The target is an NAD(P)-binding domain-containing protein from Actinomycetota.

Target sequence: MPLIVVGADTPAGRRILDGFSRDGEVRAFVTSPEDAERLRSSGVKVALGDVSDDSHVEMACYGCFSAVLVMEAATDDRERSFARDSRSVVESWARAVATAGVQRVIWVGSEEPPATRTPEVAVVDPSAADLSARIAELDRAGSI

Starting binder sequence: SEEIKEQEWDFVAELQEKFFLFEKEVQKKAEEKFSEEKAEEIRQLLKKIHKIVMKIGILLFKLVKALQ

Structure prediction before any mutation:
Amino acid sequence: MPLIVVGADTPAGRRILDGFSRDGEVRAFVTSPEDAERLRSSGVKVALGDVSDDSHVEMACYGCFSAVLVMEAATDDRERSFARDSRSVVESWARAVATAGVQRVIWVGSEEPPATRTPEVAVVDPSAADLSARIAELDRAGSI
Amino acid sequence: SEEIKEQEWDFVAELQEKFFLFEKEVQKKAEEKFSEEKAEEIRQLLKKIHKIVMKIGILLFKLVKALQ
């Protein structure tokens, strides 16, 4: 089942992808063209878009079972066209992944994530020493 | 099939990327030529257009695959 990492061009997102075992198809959502090129050369499927535009995030999440949402990416103002603050971006992601039919959301952040209709939800601290292993464990789980 | 679903995502990602790059160019020009109020109107228009373009593209992809 495909997994997408939103915020794959953040420090935490890079750590997750660098250590991630590819038991299933891994995809990334980034806003940096340079990081899109780098990730594609490493074999990751990449969607390039505006993290603050929930229609971009929604489109990238279609067909994915799991979404890893790196909250740090919501503070990236390089391409913030549609949100006044990072909390609004994060709230829009919760709606976008639910609309796309994602079944499992793994939030990566130190703040409380917004509520979501997504059936399975977990939260992981980006400072965790074994961040990518924690994400992989949650991805392998039959349910969370 | 799983291969067709993977090809669909690849198509969607490519279409979105091309439209995103177009949006950035339009937004840059709008910010250079117009007030912030007008630039915001253009951004909102681009968001609406993006949704329509993606919907049409997905339907066209599915039509082409159904004919194969």

All structures and binding effects described here were predicted by computation, not measured.

## Design 1: His50→Phe

The binder's His50, in helix 2, lay against target Ser55 and His56 and hydrogen-bonded to the serine. Swapping it for phenylalanine was predicted to be helpful, and this design became the running best. Phe50 touched both residues and also reached target Met59, so added nonpolar contact probably outweighed the lost hydrogen bond.

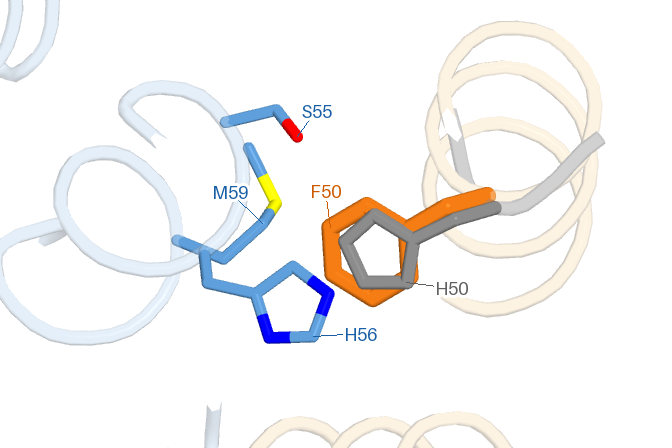
His50→Phe beside target Ser55, His56 and Met59, with the old side chain gray, the new one orange and the target blue. Throughout, dashed lines are the polar contacts of just the one model drawn; the discussion ignores those that don't recur across predictions.

## Design 2: Glu40→Ala and Lys47→His

In helix 2, Glu40 had no lasting target contact, while Lys47 touched target Asp53 and Phe82 and formed a salt bridge with Asp54. The pair was predicted to be harmless, leaving the running best unchanged. Ala40 stayed clear of the target. His47 still touched Phe82 and hydrogen-bonded to Asp53, perhaps offsetting the lost bridge.

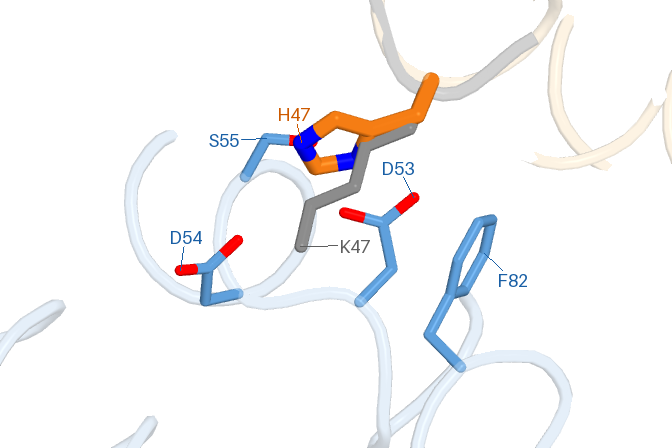
Lys47→His with target Asp53, Asp54, Ser55 and Phe82.

## Design 3: Glu17→Phe

Glu17, in helix 1, paired with target Arg40 and rested on Leu48. Phenylalanine left predicted binding about level and was not adopted. Its ring met target Ala36, Arg40 and Leu48, while the binder's Glu14 took over the salt bridge, which may explain the even trade.

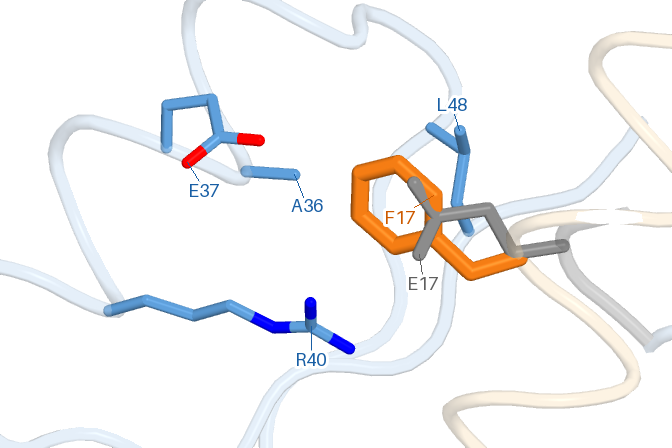
Glu17→Phe with target Ala36, Arg40 and Leu48.

## Design 4: Phe20→Lys and Leu21→Trp

Phe20, in helix 1, covered target Leu48, Gly49, Asp50 and His56, while Leu21 only grazed Leu48. By the model, this design was far less likely to bind. Lys20 formed a salt bridge with target Glu79 but retained only Gly49 from the old patch, and Trp21 found no steady partner. Lost nonpolar contact was a plausible cause, though either swap could have contributed.

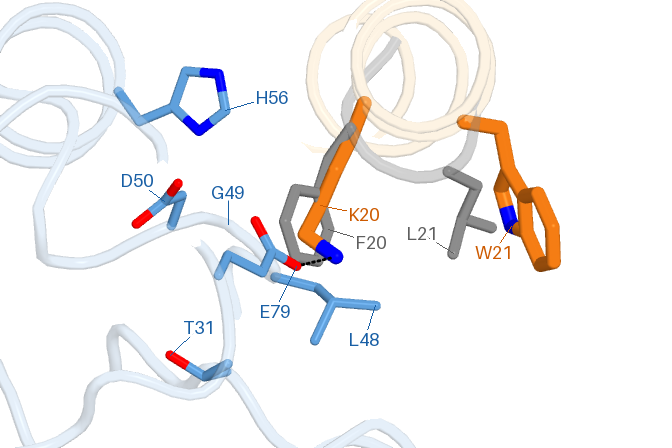
Phe20→Lys and Leu21→Trp near target Leu48, Gly49, Asp50, His56 and Glu79.

## Design 5: Glu23→Arg and Phe50→Ile

Glu23, in helix 1, hydrogen-bonded to target His56 but sat near the like charges of Asp50 and Asp53. Phe50 covered target Ser55, His56 and Met59. Together, the swaps were predicted to diminish binding sharply. Arg23 gained a salt bridge to target Asp50 and a hydrogen bond to Ser81, but Ile50 lost contact and the binder shifted. Better charge pairing apparently could not compensate, although neither swap was tested alone.

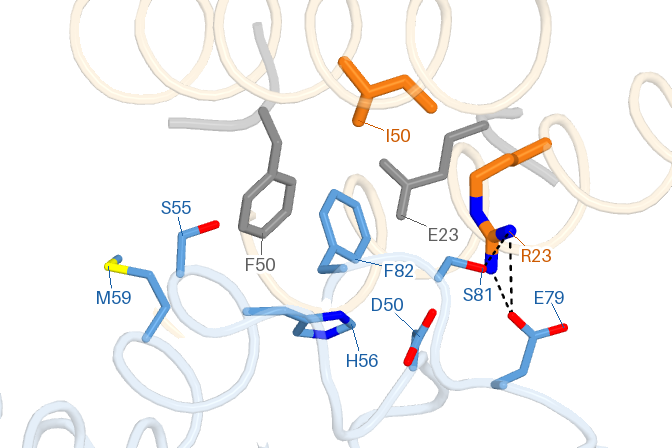
Glu23→Arg and Phe50→Ile near target Asp50, Ser55, His56, Met59 and Ser81.

## Design 6: Glu8→Asp

Glu8, early in helix 1, just brushed target Tyr62. Shortening it to aspartate was predicted to be harmful. Asp8 no longer reached the target, but so faint a contact hardly explained the result. Aspartate's lower helix propensity may have mattered.

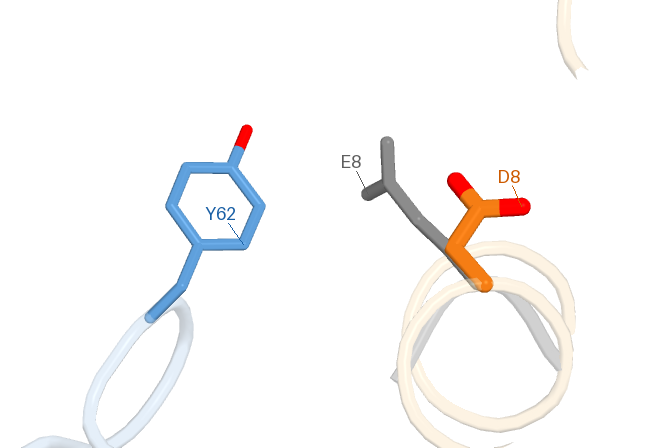
Glu8→Asp beside target Tyr62.

## Design 7: Phe50→Gln

This swap alone replaced the ring lying over target Ser55, His56 and Met59. The model rated the design less likely to bind than the running best. Gln50 skimmed Ser55 and His56 and missed Met59, suggesting that a flexible, polar side chain filled this site less well than a broad ring.

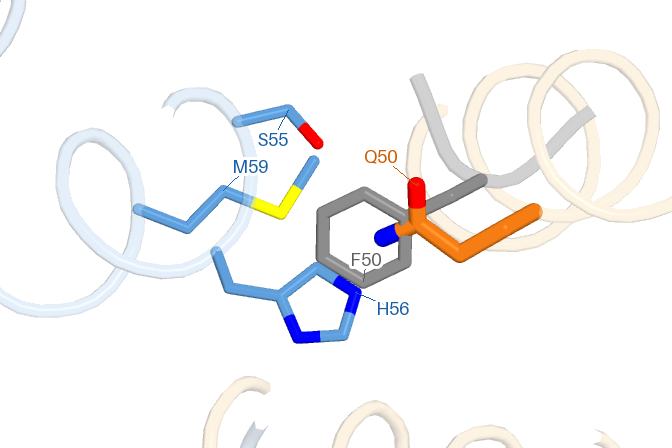
Phe50→Gln with target Ser55, His56 and Met59.

## Design 8: Glu6→Trp and Gln16→Trp

In helix 1, Glu6 lay near the like-charged target Glu25, and Gln16 touched target His56 and hydrogen-bonded to its backbone. The two tryptophans were predicted to diminish binding. Trp6 met target Glu25 and Lys45, while Trp16 spread over Phe29, Ala47, His56, Met59 and Ala60 and bonded to the Leu48 backbone. However, the binder's Trp9 lost its backbone hydrogen bond to target Ala60, and Ala13 left target Ala47. The added bulk may have unseated these neighbors.

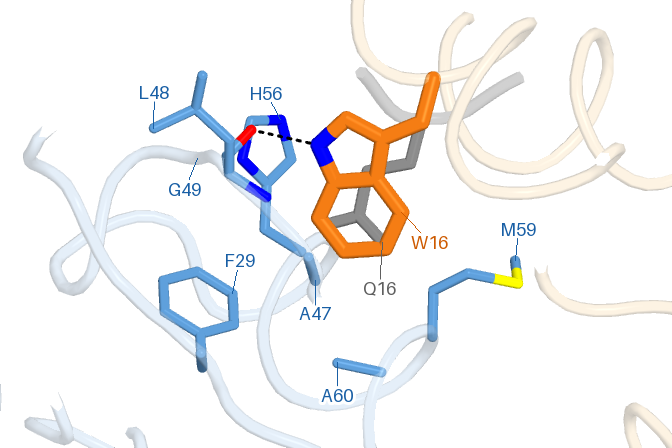
Gln16→Trp among target Phe29, Ala47, Leu48, His56, Met59 and Ala60.

## Design 9: Glu40→Arg and Lys51→Met

The binder's Glu40 made no regular target contact, and Lys51, also in helix 2, leaned on target Ser55. This pair was predicted to boost binding and joined Phe50 in the new running best. Met51 touched both Ser55 and target Met59, plausibly extending the nonpolar patch beside Phe50. The binder's Arg40 made no steady contact, but its charge might have suited the acidic target surface, so the credit could not be divided.

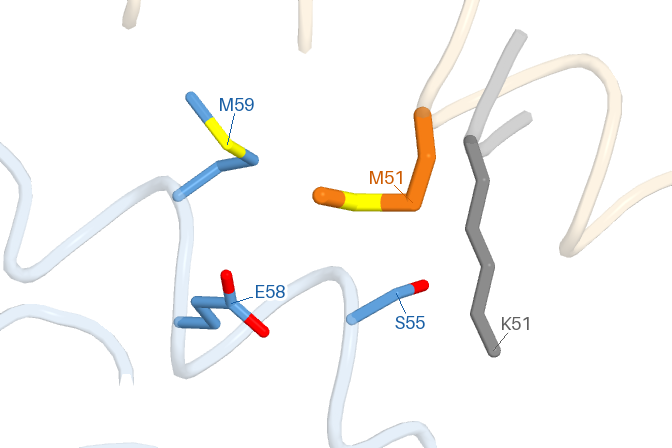
Lys51→Met with target Ser55, Glu58 and Met59.

## Design 10: Ala13→Leu and Lys24→Gly

In helix 1, Ala13 sat against target Ala47, and Lys24 lightly touched target Glu79. The combination was predicted to be harmful. Leu13 reached target Arg27, Lys45, Val46 and Ala47, while the binder's Trp9 lost Lys45 and Val46. Gly24 merely grazed target Arg80. Leucine may have crowded the tryptophan, and glycine may have loosened the helix.

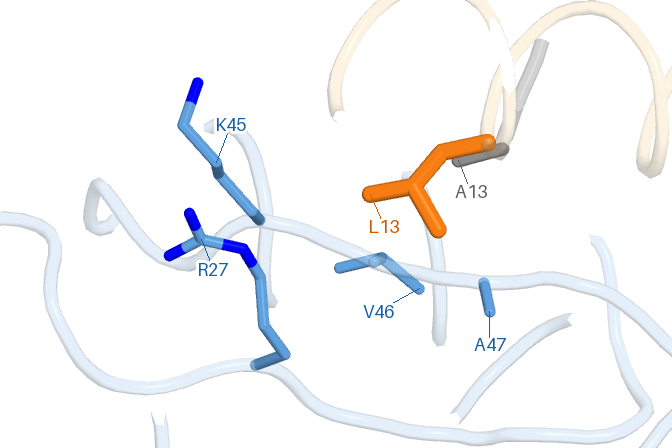
Ala13→Leu with target Arg27, Lys45, Val46 and Ala47.

## Design 11: Phe20→Ile

In the running best, Phe20 spanned target Leu48, Gly49, Asp50, His56 and Glu79. Isoleucine was predicted to be harmless but brought no gain and was not kept. Ile20 touched only His56, while the binder's Gln16 gained a hydrogen bond to the Leu48 backbone. The ring's full reach therefore seemed dispensable, at least with a nonpolar replacement.

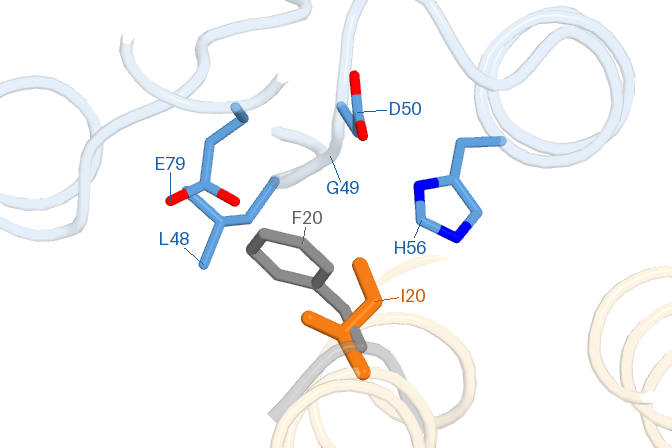
Phe20→Ile with target Leu48, Gly49, Asp50, His56 and Glu79.

## Design 12: Val12→Asn

Val12, in helix 1, nestled against target Met59 and Tyr62. With asparagine there, the design was about as likely to bind, by the model, and the running best stood. Asn12 only brushed Tyr62, and the binder's Glu8 lost its hold on that tyrosine, suggesting that these contacts contributed little.

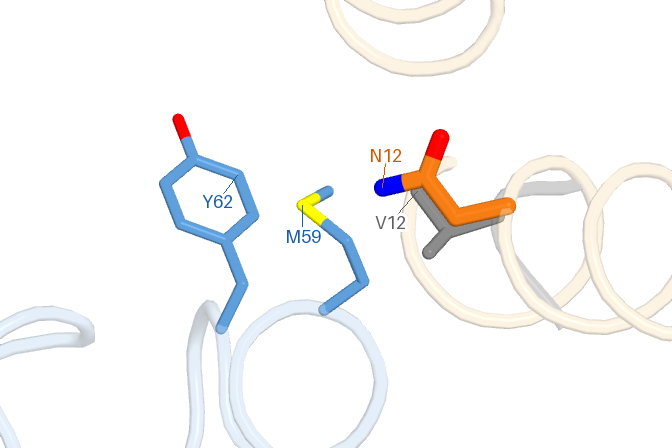
Val12→Asn beside target Met59 and Tyr62.

## Design 13: Arg43→Tyr

Arg43, in helix 2, rested on target Phe82 and hydrogen-bonded to the Ser81 backbone. The swap was predicted to be neutral and was not carried forward. Tyr43 touched both residues and hydrogen-bonded to target Asp53, apparently trading one long, polar-tipped side chain for another.

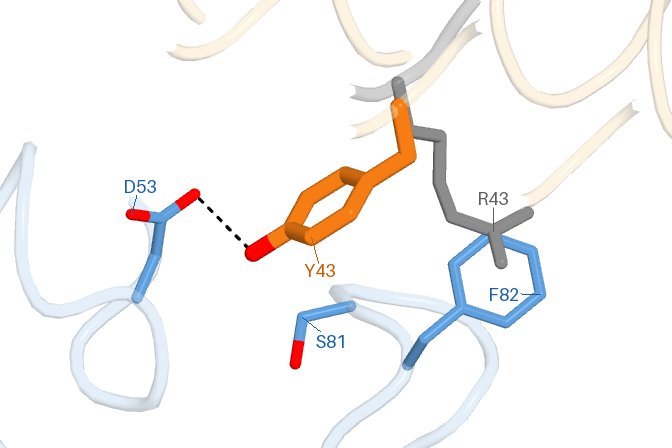
Arg43→Tyr with target Asp53, Ser81 and Phe82.

## Design 14: Arg43→Thr and Met51→Ser

Arg43 engaged target Ser81 and Phe82, while Met51 lay across target Ser55 and Met59. Shrinking both was predicted to be very harmful. Thr43 fell out of contact, and Ser51 exchanged its former partners for a hydrogen bond to target Asp53. Helix 2 had probably lost support at two points, though each swap's share was unknown.

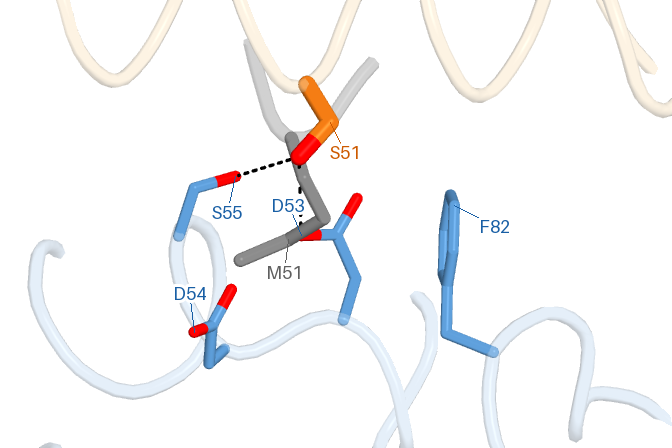
Met51→Ser near target Asp53, Asp54, Ser55 and Phe82, with the old binder laid onto the new pose.

## Design 15: Trp9→Asp and Phe20→Asn

Trp9, in helix 1, covered target Arg27, Lys45, Val46 and Ala47 and hydrogen-bonded to the Ala60 backbone. Phe20 occupied the patch from target Leu48 to His56 and Glu79. The model judged this design much less likely to bind. Asp9 formed a salt bridge with Arg27 but sat near the like-charged target Glu25, and Asn20 retained only His56. Since Ile20 had been tolerated with that same contact, losing Trp9 was a likely cause, although asparagine's polarity could also have hurt.

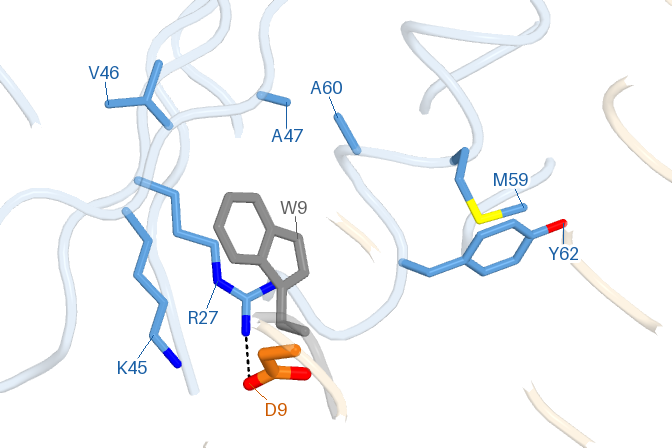
Trp9→Asp with target Arg27, Lys45, Val46, Ala47 and Ala60.

## Design 16: Val12→Pro

Proline replaced the valine that touched target Met59 and Tyr62. Predicted binding was greatly diminished. Pro12 made no stable target contact, but Asn12 had shed most of the same contacts without penalty. The likelier cause was that proline, lacking a backbone amide hydrogen, disrupted helix 1.

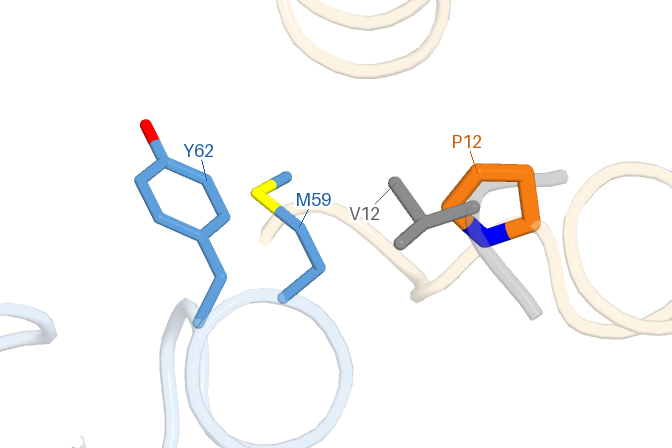
Val12→Pro beside target Met59 and Tyr62.

## The final design

Design 9, carrying Glu40→Arg, His50→Phe and Lys51→Met, was the overall best. By the model, it was far more likely to bind than the starting design, and its interface was predicted with confidence.

Final binder sequence: SEEIKEQEWDFVAELQEKFFLFEKEVQKKAEEKFSEEKAREIRQLLKKIFMIVMKIGILLFKLVKALQ

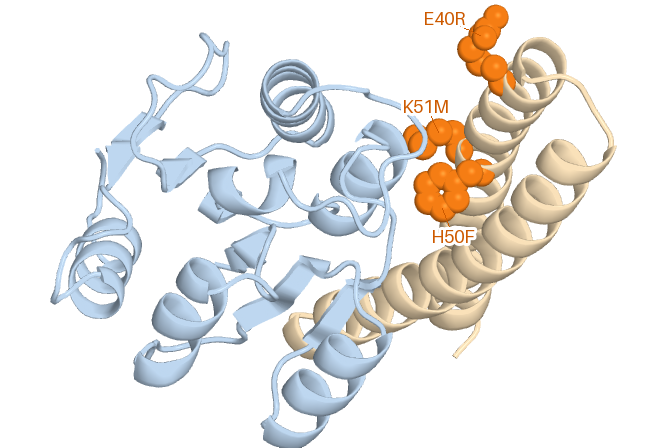
The final complex, with the target pale blue, the binder pale orange and the side chains that differ from the start as orange spheres.

The predictions favored nonpolar coverage of target Ser55, His56 and Met59 by helix 2, most clearly from phenylalanine at binder position 50 and probably from methionine at 51. On helix 1, they favored keeping Trp9 against the target strands bearing Arg27 and Lys45 to Ala47, a small residue at 13, glutamine at 16 and a nonpolar residue at 20. A long side chain at 43 suited target Ser81 and Phe82. Several of these preferences rested on paired swaps and were correspondingly less certain.

Binder positions 12, 17 and 47 tolerated some change. The predictions disfavored proline within helix 1, shortening Glu8, bulk that displaced Trp9, and giving up nonpolar contact for an isolated salt bridge or hydrogen bond.